Biochemist: The target is a DUF302 domain-containing protein from Actinomycetes.

Target sequence: MTYGTAVTLDSPYAETVEQVREALREQGFGILTEIDVQATMREKLGEETGPYLILGACNPPLAHRALTADPSIGLLLPCNVVVRADGGRTVVEALDPDLMVSVTGKPELEPVAAEAKARLAAALAAVRAASGGGREAGAVPKA

Starting minibinder: GGDEDIEREVLRSRREASKEIFDRFEKKIKDPERRRKLRAFFDEAKEKDDYDQLQLAALLAVAYA

In silico complex, binder last:
């Protein structure tokens, strides 16, 4: 079972974060929420973790359509994009917006999910292309 | 504007979902020290109306449970 799409990049974590922000902006997403999990775990809970960032990507027209269809959809909004360090590489993961349809059972969300999915896929492809100076090792968009 | 109103509603909806998740999973956390620290974190985030911290507290409640 998969909740999203992942790419693995040889690019450094901080550079990848900036590439992700730009790619999401290019696809019409604003960053509505931002959780620096590493900093928060250290500062609030006294626990050390590796670099781990959750970006909440929001396209307001798509979010409006989703909220209209189901006012309780906030569990799934905004679309989370995770950037995390993994063994000297950086992983970027985007939530699969098709979960909106499967969780709610509301077919009117299918076009919203499809457009969000296409835009997130384009953002991840742009991040992979921007890190072409590094290697695409371990980037397995299909498996 | 209209986009700002939509964004506020997304945040409100996420905030309420985060509180529900935290309440459901907090009592399942077996480690009492983690539960105590996480409750303090959640209460602080709630007092400050900090949507990002509320979401993280909810995610940690699930992970620690």
């Amino acid at each position: 079972m998969t909740y999203g799409t992942a790419v693995t990049l040889d690019s450094p974590y901080a550079e990848t974060v900036e590439q992700v922000r730009e790619a999401l902006r290019e696809q019409g997403f604003g960053i509505l929420t931002e959780i620096d999990v590493q900093a928060t775990m250290r500062e609030k809970l006294g626990e050390e973790t590796g670099p781990y960032l959750i970006l909440g990507a929001c396209n307001p027209p798509l979010a409006h359509r989703a909220l209209t269809a189901d006012p309780s959809i906030g569990l799934l909004l905004p679309c989370n994009v995770v950037v995390r360090a993994d063994g000297g590489r950086t992983v970027v993961e985007a939530l699969d917006p098709d979960l909106m349809v499967s969780v709610t059972g509301k077919p009117e969300l299918e076009p919203v999910a499809a457009e969000a999915k296409a835009r997130l896929a384009a953002a991840l492809a742009a991040v992979r292309a921007a890190s072409g100076g590094g290697r695409e090792a371990g980037a397995v968009p299909k498996a | 504007g209209g986009d700002e109103d939509i964004e506020r509603e997304v945040l409100r909806s996420r905030r309420e979902a985060s509180k529900e998740i935290f309440d459901r999973f907090e009592k399942k956390i077996k480690d009492p020290e983690r539960r105590r620290k996480l409750r303090a974190f959640f209460d602080e985030a709630k007092e400050k109306d900090d949507y990002d911290q509320l979401q993280l507290a909810a995610l940690l409640a699930v992970a620690y449970a």

Structural biologist: All structures here are predicted, and every change in binding comes from a computer's assessment of them rather than from measurement.

Biochemist: What does V10L/S13K do to the starting binder?

Structural biologist: It is expected to hurt. In helix 1, binder V10 rests against target L32, L77 and P78, while binder S13 hydrogen-bonds to the target backbone at P71 and G74. Longer side chains may crowd this patch, but the design has no reliable bound model to show it.

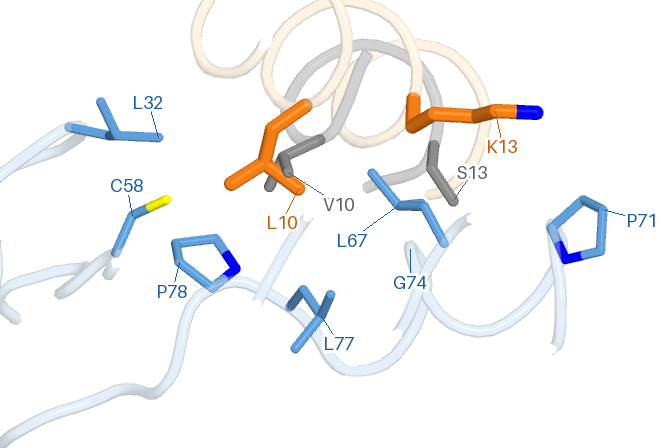
V10L/S13K near target L32, P71, G74 and L77, with old side chains gray, new ones orange and target residues blue. Here and below, any dashes link polar atoms that lie close in one sampled model; the discussion ignores those that don't recur across predictions.

Biochemist: And A17L/L59I?

Structural biologist: That pair is predicted to be damaging too, so the start stands. Binder A17 lies against target L75, and binder L59 grazes target I54. Leucine may not fit where alanine does, but the new placement is uncertain and either swap could be responsible.

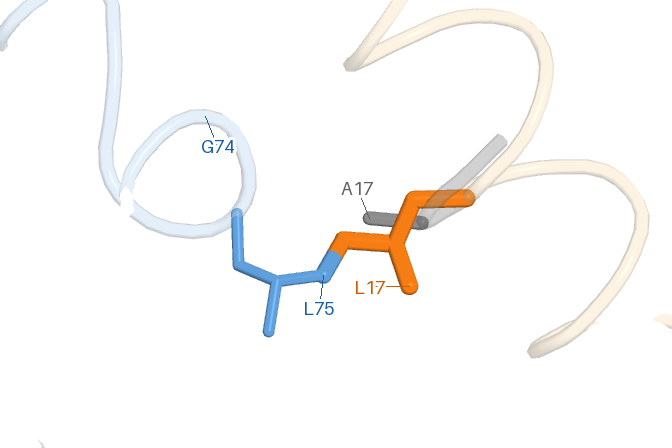
A17L beside target G74 and L75.

Biochemist: What about R14Q?

Structural biologist: It is predicted to be advantageous and becomes the best design so far. Arginine hydrogen-bonds to the backbone of target L77 and P78 and leans on that proline. Glutamine keeps only the L77 bond, and binder D52 loses its bond to the backbone of target E34. Those losses don't explain the gain; perhaps a shorter, neutral side chain is easier to accommodate.

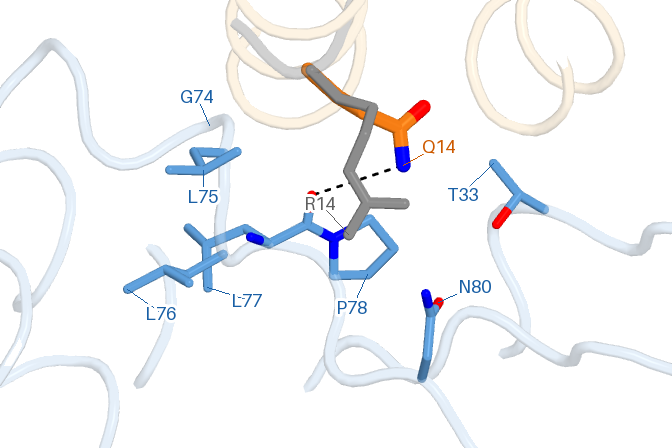
R14Q with target L75, L77 and P78.

Biochemist: With Q14 carried forward, how does Q55F/Y64L fare?

Structural biologist: It is expected to hurt. In helix 3, phenylalanine still touches target I35 and N80 but cannot make glutamine's hydrogen bond to the latter. Leucine gives up tyrosine's bond to target E47. These losses may outweigh any relief as binder K48 parts from the like-charged target K44.

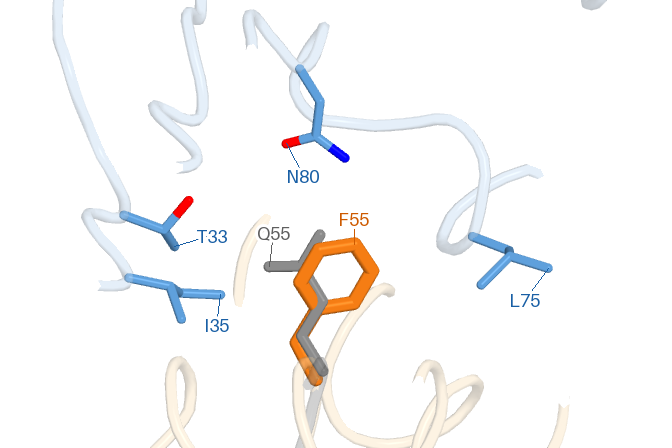
Q55F near target I35 and N80.

Biochemist: And L11Y/L56N?

Structural biologist: That is predicted to be severely damaging. Binder L11 covers target L32, and binder L56 nestles against target I35 and T40. Tyrosine adds bulk and asparagine adds polarity, so either might spoil hydrophobic packing, though no dependable complex emerges.

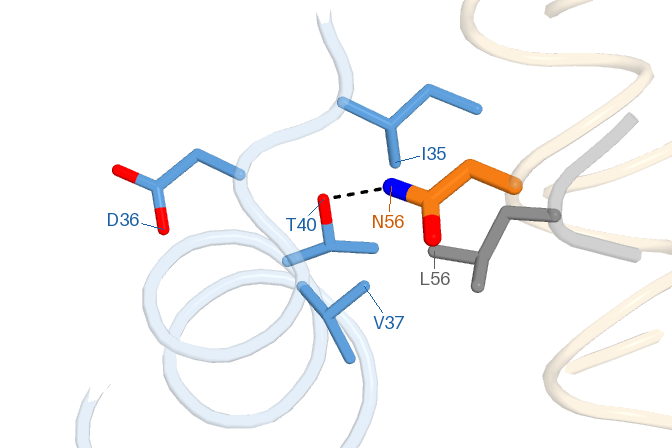
L56N among target I35, V37 and T40.

Biochemist: What happens with D52G?

Structural biologist: It is predicted to be tolerated, with no clear gain, and isn't kept. Aspartate sits against target T33 and I35, which glycine only brushes, and binder Q55 loses its hydrogen bond to target N80. The aspartate side chain seems dispensable.

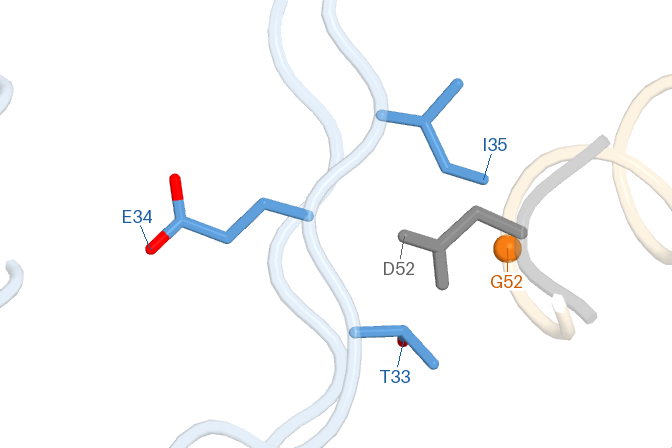
D52G beside target T33, E34 and I35.

Biochemist: How about E44R?

Structural biologist: The swap is expected to hurt. Binder E44, in helix 2, forms a salt bridge with target K44. Arginine would put positive against positive, a plausible cause, although the resulting arrangement is uncertain.

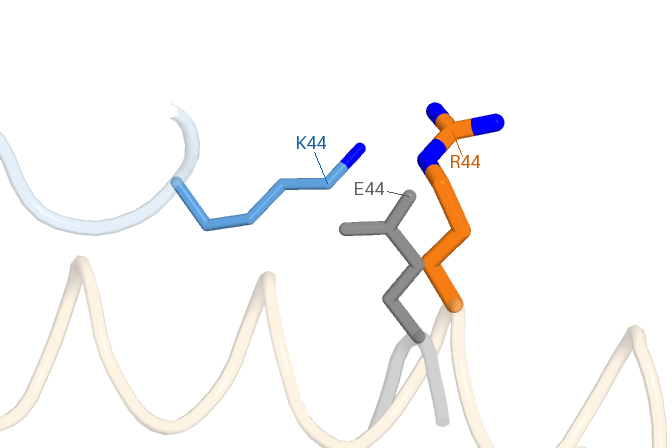
E44R with target K44.

Biochemist: What does Q14F do?

Structural biologist: It is expected to hurt badly. Phenylalanine's side chain cannot replace glutamine's hydrogen bond to the backbone of target L77, and its rigid ring may be too bulky. That is inference, since the binder can't be placed with confidence.

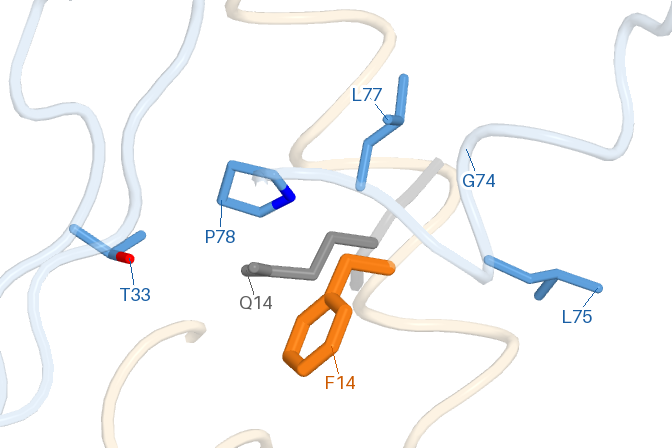
Q14F near target L75, L77 and P78.

Biochemist: And K37E?

Structural biologist: It is predicted to be damaging. Binder K37 only skims target L45, and there is no trustworthy model with glutamate, so the contacts leave this unexplained.

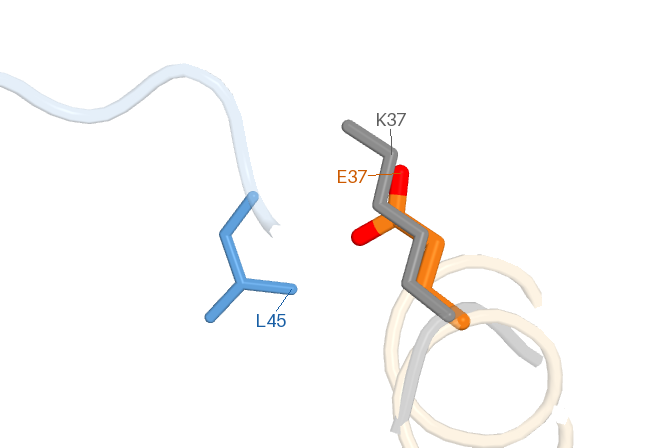
K37E beside target L45.

Biochemist: What about V10L alone?

Structural biologist: By itself it is expected to hurt. Leucine retains valine's contacts with target L32, L77 and P78 and also reaches target L67. Elsewhere, binder D52 regains its bond to the backbone of target E34, while binder Q55 loses its bond to target N80. The extra bulk may shift how the binder sits, so touching more need not mean fitting better.

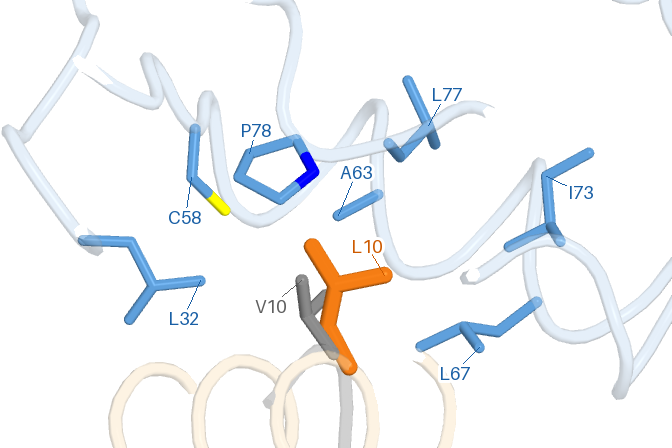
V10L among target L32, L67, L77 and P78.

Biochemist: How does S13Q/Q14R compare?

Structural biologist: It is predicted to be damaging. Binder Q13 preserves serine's bonds to the target backbone at P71 and G74 and presses against that glycine, while arginine bonds to the backbone of target L75 as well as L77. Binder D52 engages target E34, but binder I21 leaves target L75 and binder Q55 loses its bond to target N80. Undoing R14Q probably contributes, and the part played by S13Q is unresolved.

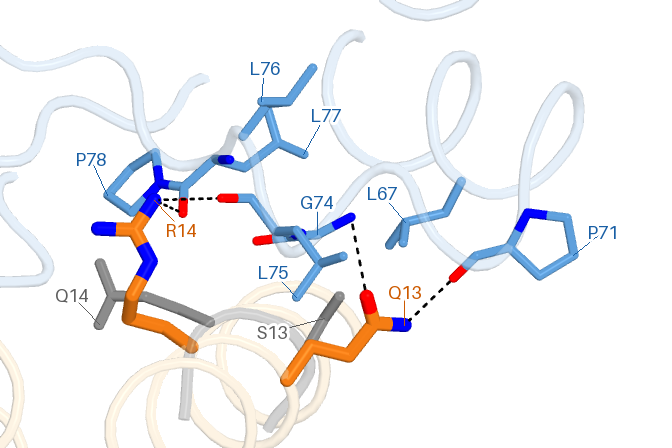
S13Q/Q14R with target P71, G74, L75 and L77.

Biochemist: And K37W?

Structural biologist: Tryptophan is expected to hurt, like glutamate before it. It replaces lysine's glancing contact with target L45, and no clear binding arrangement results. Both swaps remove a flexible, positive side chain, which may matter in ways the contacts don't reveal.

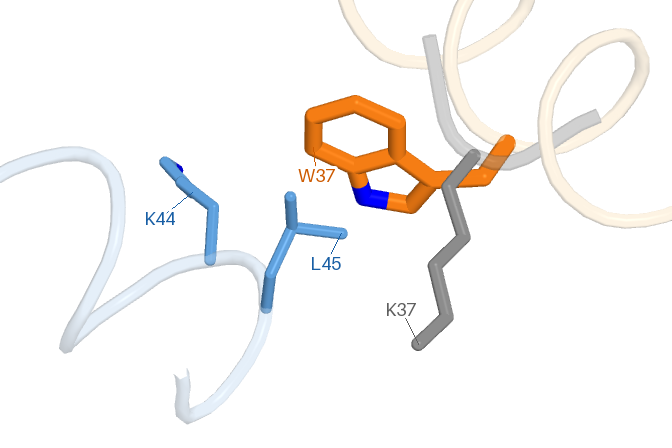
K37W near target K44 and L45.

Biochemist: What comes of I6F/Q55S?

Structural biologist: This design is predicted to be very damaging. Binder I6 fits against target P60, A63 and H64, while binder Q55 touches target I35 and hydrogen-bonds to target N80. A ring could crowd the first site and serine could fall short at the second, but the complex is too uncertain to tell.

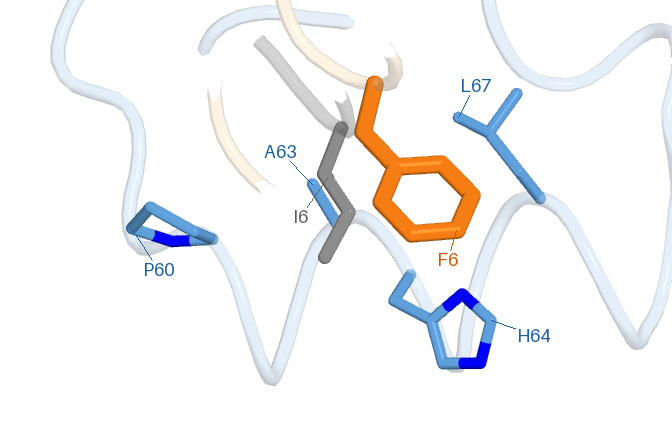
I6F beside target P60, A63 and H64.

Biochemist: What about L59K?

Structural biologist: It is expected to help, and joins Q14 in the best design so far. Leucine hardly reaches target I54, whereas lysine lies against it, and binder D52 recovers its bond to the backbone of target E34. Lysine's long hydrocarbon stem may supply the packing while its charged tip stays in water.

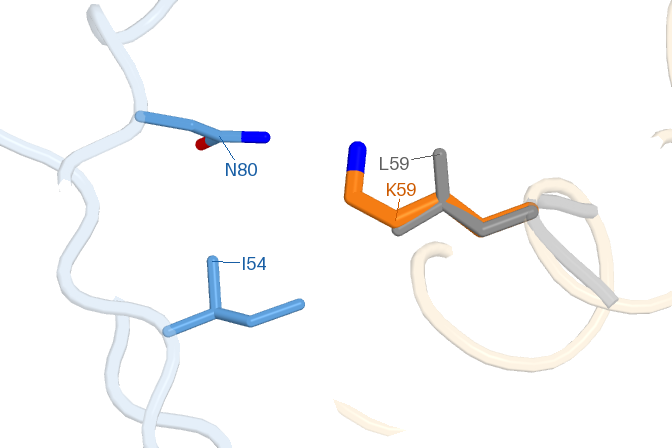
L59K with target I54 and N80.

Biochemist: From there, what does E9D/S13P do?

Structural biologist: It is expected to hurt a great deal. Binder E9 rests on target L67, and aspartate has less reach. Proline lacks the hydroxyl that serine offers the target backbone at P71 and G74, and could distort helix 1. Without a reliable bound structure, these remain possibilities.

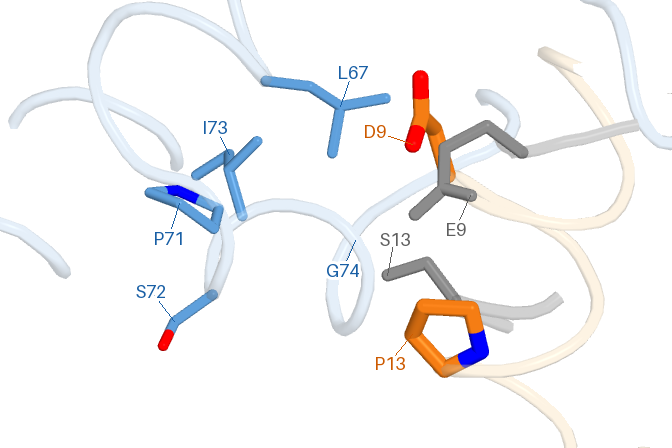
E9D/S13P near target L67, P71 and G74.

Biochemist: And R34K?

Structural biologist: Lysine is predicted to be tolerated, making little difference, so arginine stays. The salt bridge to target E47 disappears and lysine finds no lasting partner, which suggests that this bridge contributes little.

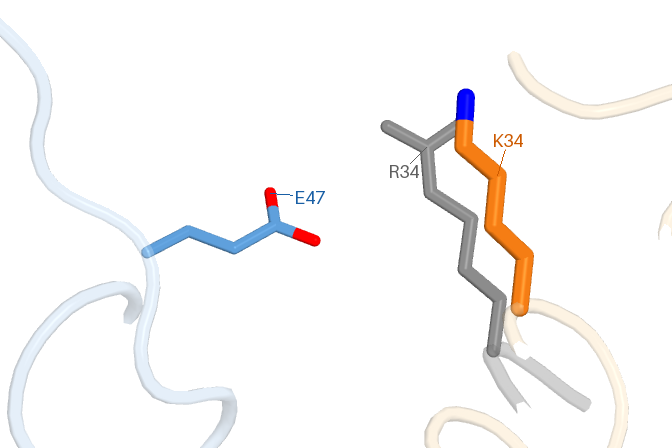
R34K with target E47.

Biochemist: How does F41V/Y51P fare?

Structural biologist: The pair is predicted to be advantageous, and both swaps carry forward. Valine keeps phenylalanine's contact with target K44 but releases target T40. Proline brushes target T33, where tyrosine has no stable contact. Binder Q53 now hydrogen-bonds to target T40, and binder L56 and Y64 gain packing against target V37 and L45, respectively. Valine may let helix 3 settle closer, or proline may steady that helix's start, but their effects can't be separated.

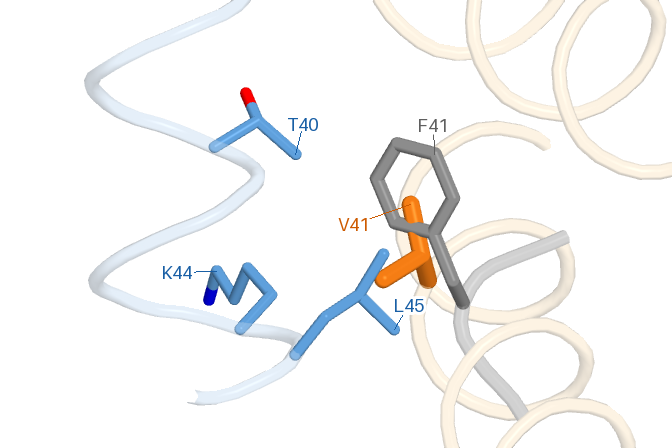
F41V near target T40, K44 and L45.

Biochemist: What does D52G do in this background?

Structural biologist: Here it is expected to help, and it is kept. Glycine gives up aspartate's packing and backbone bond at target E34 and only grazes target T33 and I35. Binder K37 also loses a bond to the backbone of target L45, but binder P51 settles onto target T33. Removing the side chain may let proline approach, which could explain why the same swap is neutral next to tyrosine.

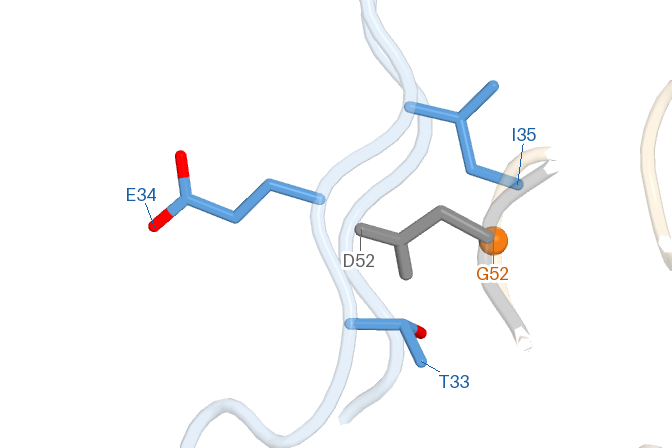
D52G with target T33, E34 and I35.

Biochemist: Which design is best overall?

Structural biologist: The one carrying R14Q/F41V/Y51P/D52G/L59K. Its predicted binding is far better than the start's, and its interface is modelled with confidence.

Final sequence: GGDEDIEREVLRSQREASKEIFDRFEKKIKDPERRRKLRAVFDEAKEKDDPGQLQLAAKLAVAYA

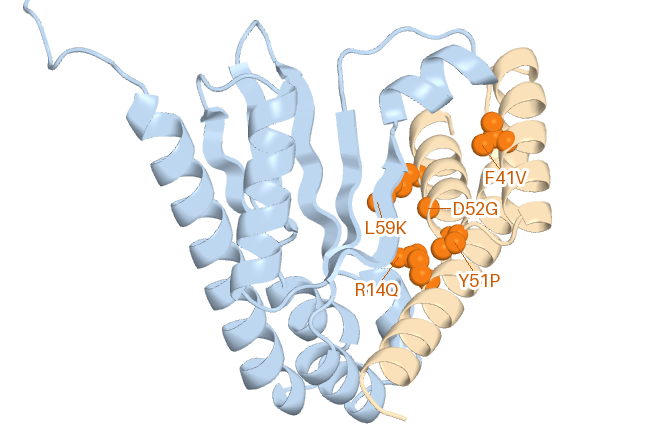
The final complex, with the target pale blue, the binder pale orange and side chains that differ from the start as orange spheres.

Biochemist: So what does this target want from a binder?

Structural biologist: On helix 1, the predictions favor modest hydrophobic side chains: binder I6 against target P60, A63 and H64, binder V10 and L11 around target L32, and binder A17 and I21 against target L75. The target backbone at G74 and L77 appears to suit neutral hydrogen-bond donors, supplied by binder S13 and Q14.

On helix 2, they favor lysine at binder position 37 and an acid at 44 facing target K44, while the bridge from binder R34 looks optional. On helix 3, binder L56 covers target I35, V37 and T40, binder K59 reaches target I54, and binder Q55 and Y64 hydrogen-bond to target N80 and E47. Binder V41 and P51 are favored together, with G52 helping once they and K59 are present.

The predictions argue against leucine at binder position 10, arginine or phenylalanine at 14, tryptophan at 37, and charge reversal at 37 or 44. Aromatics at 6 or 11, proline at 13 and a polar residue at 56 also look risky, though that evidence comes only from paired swaps.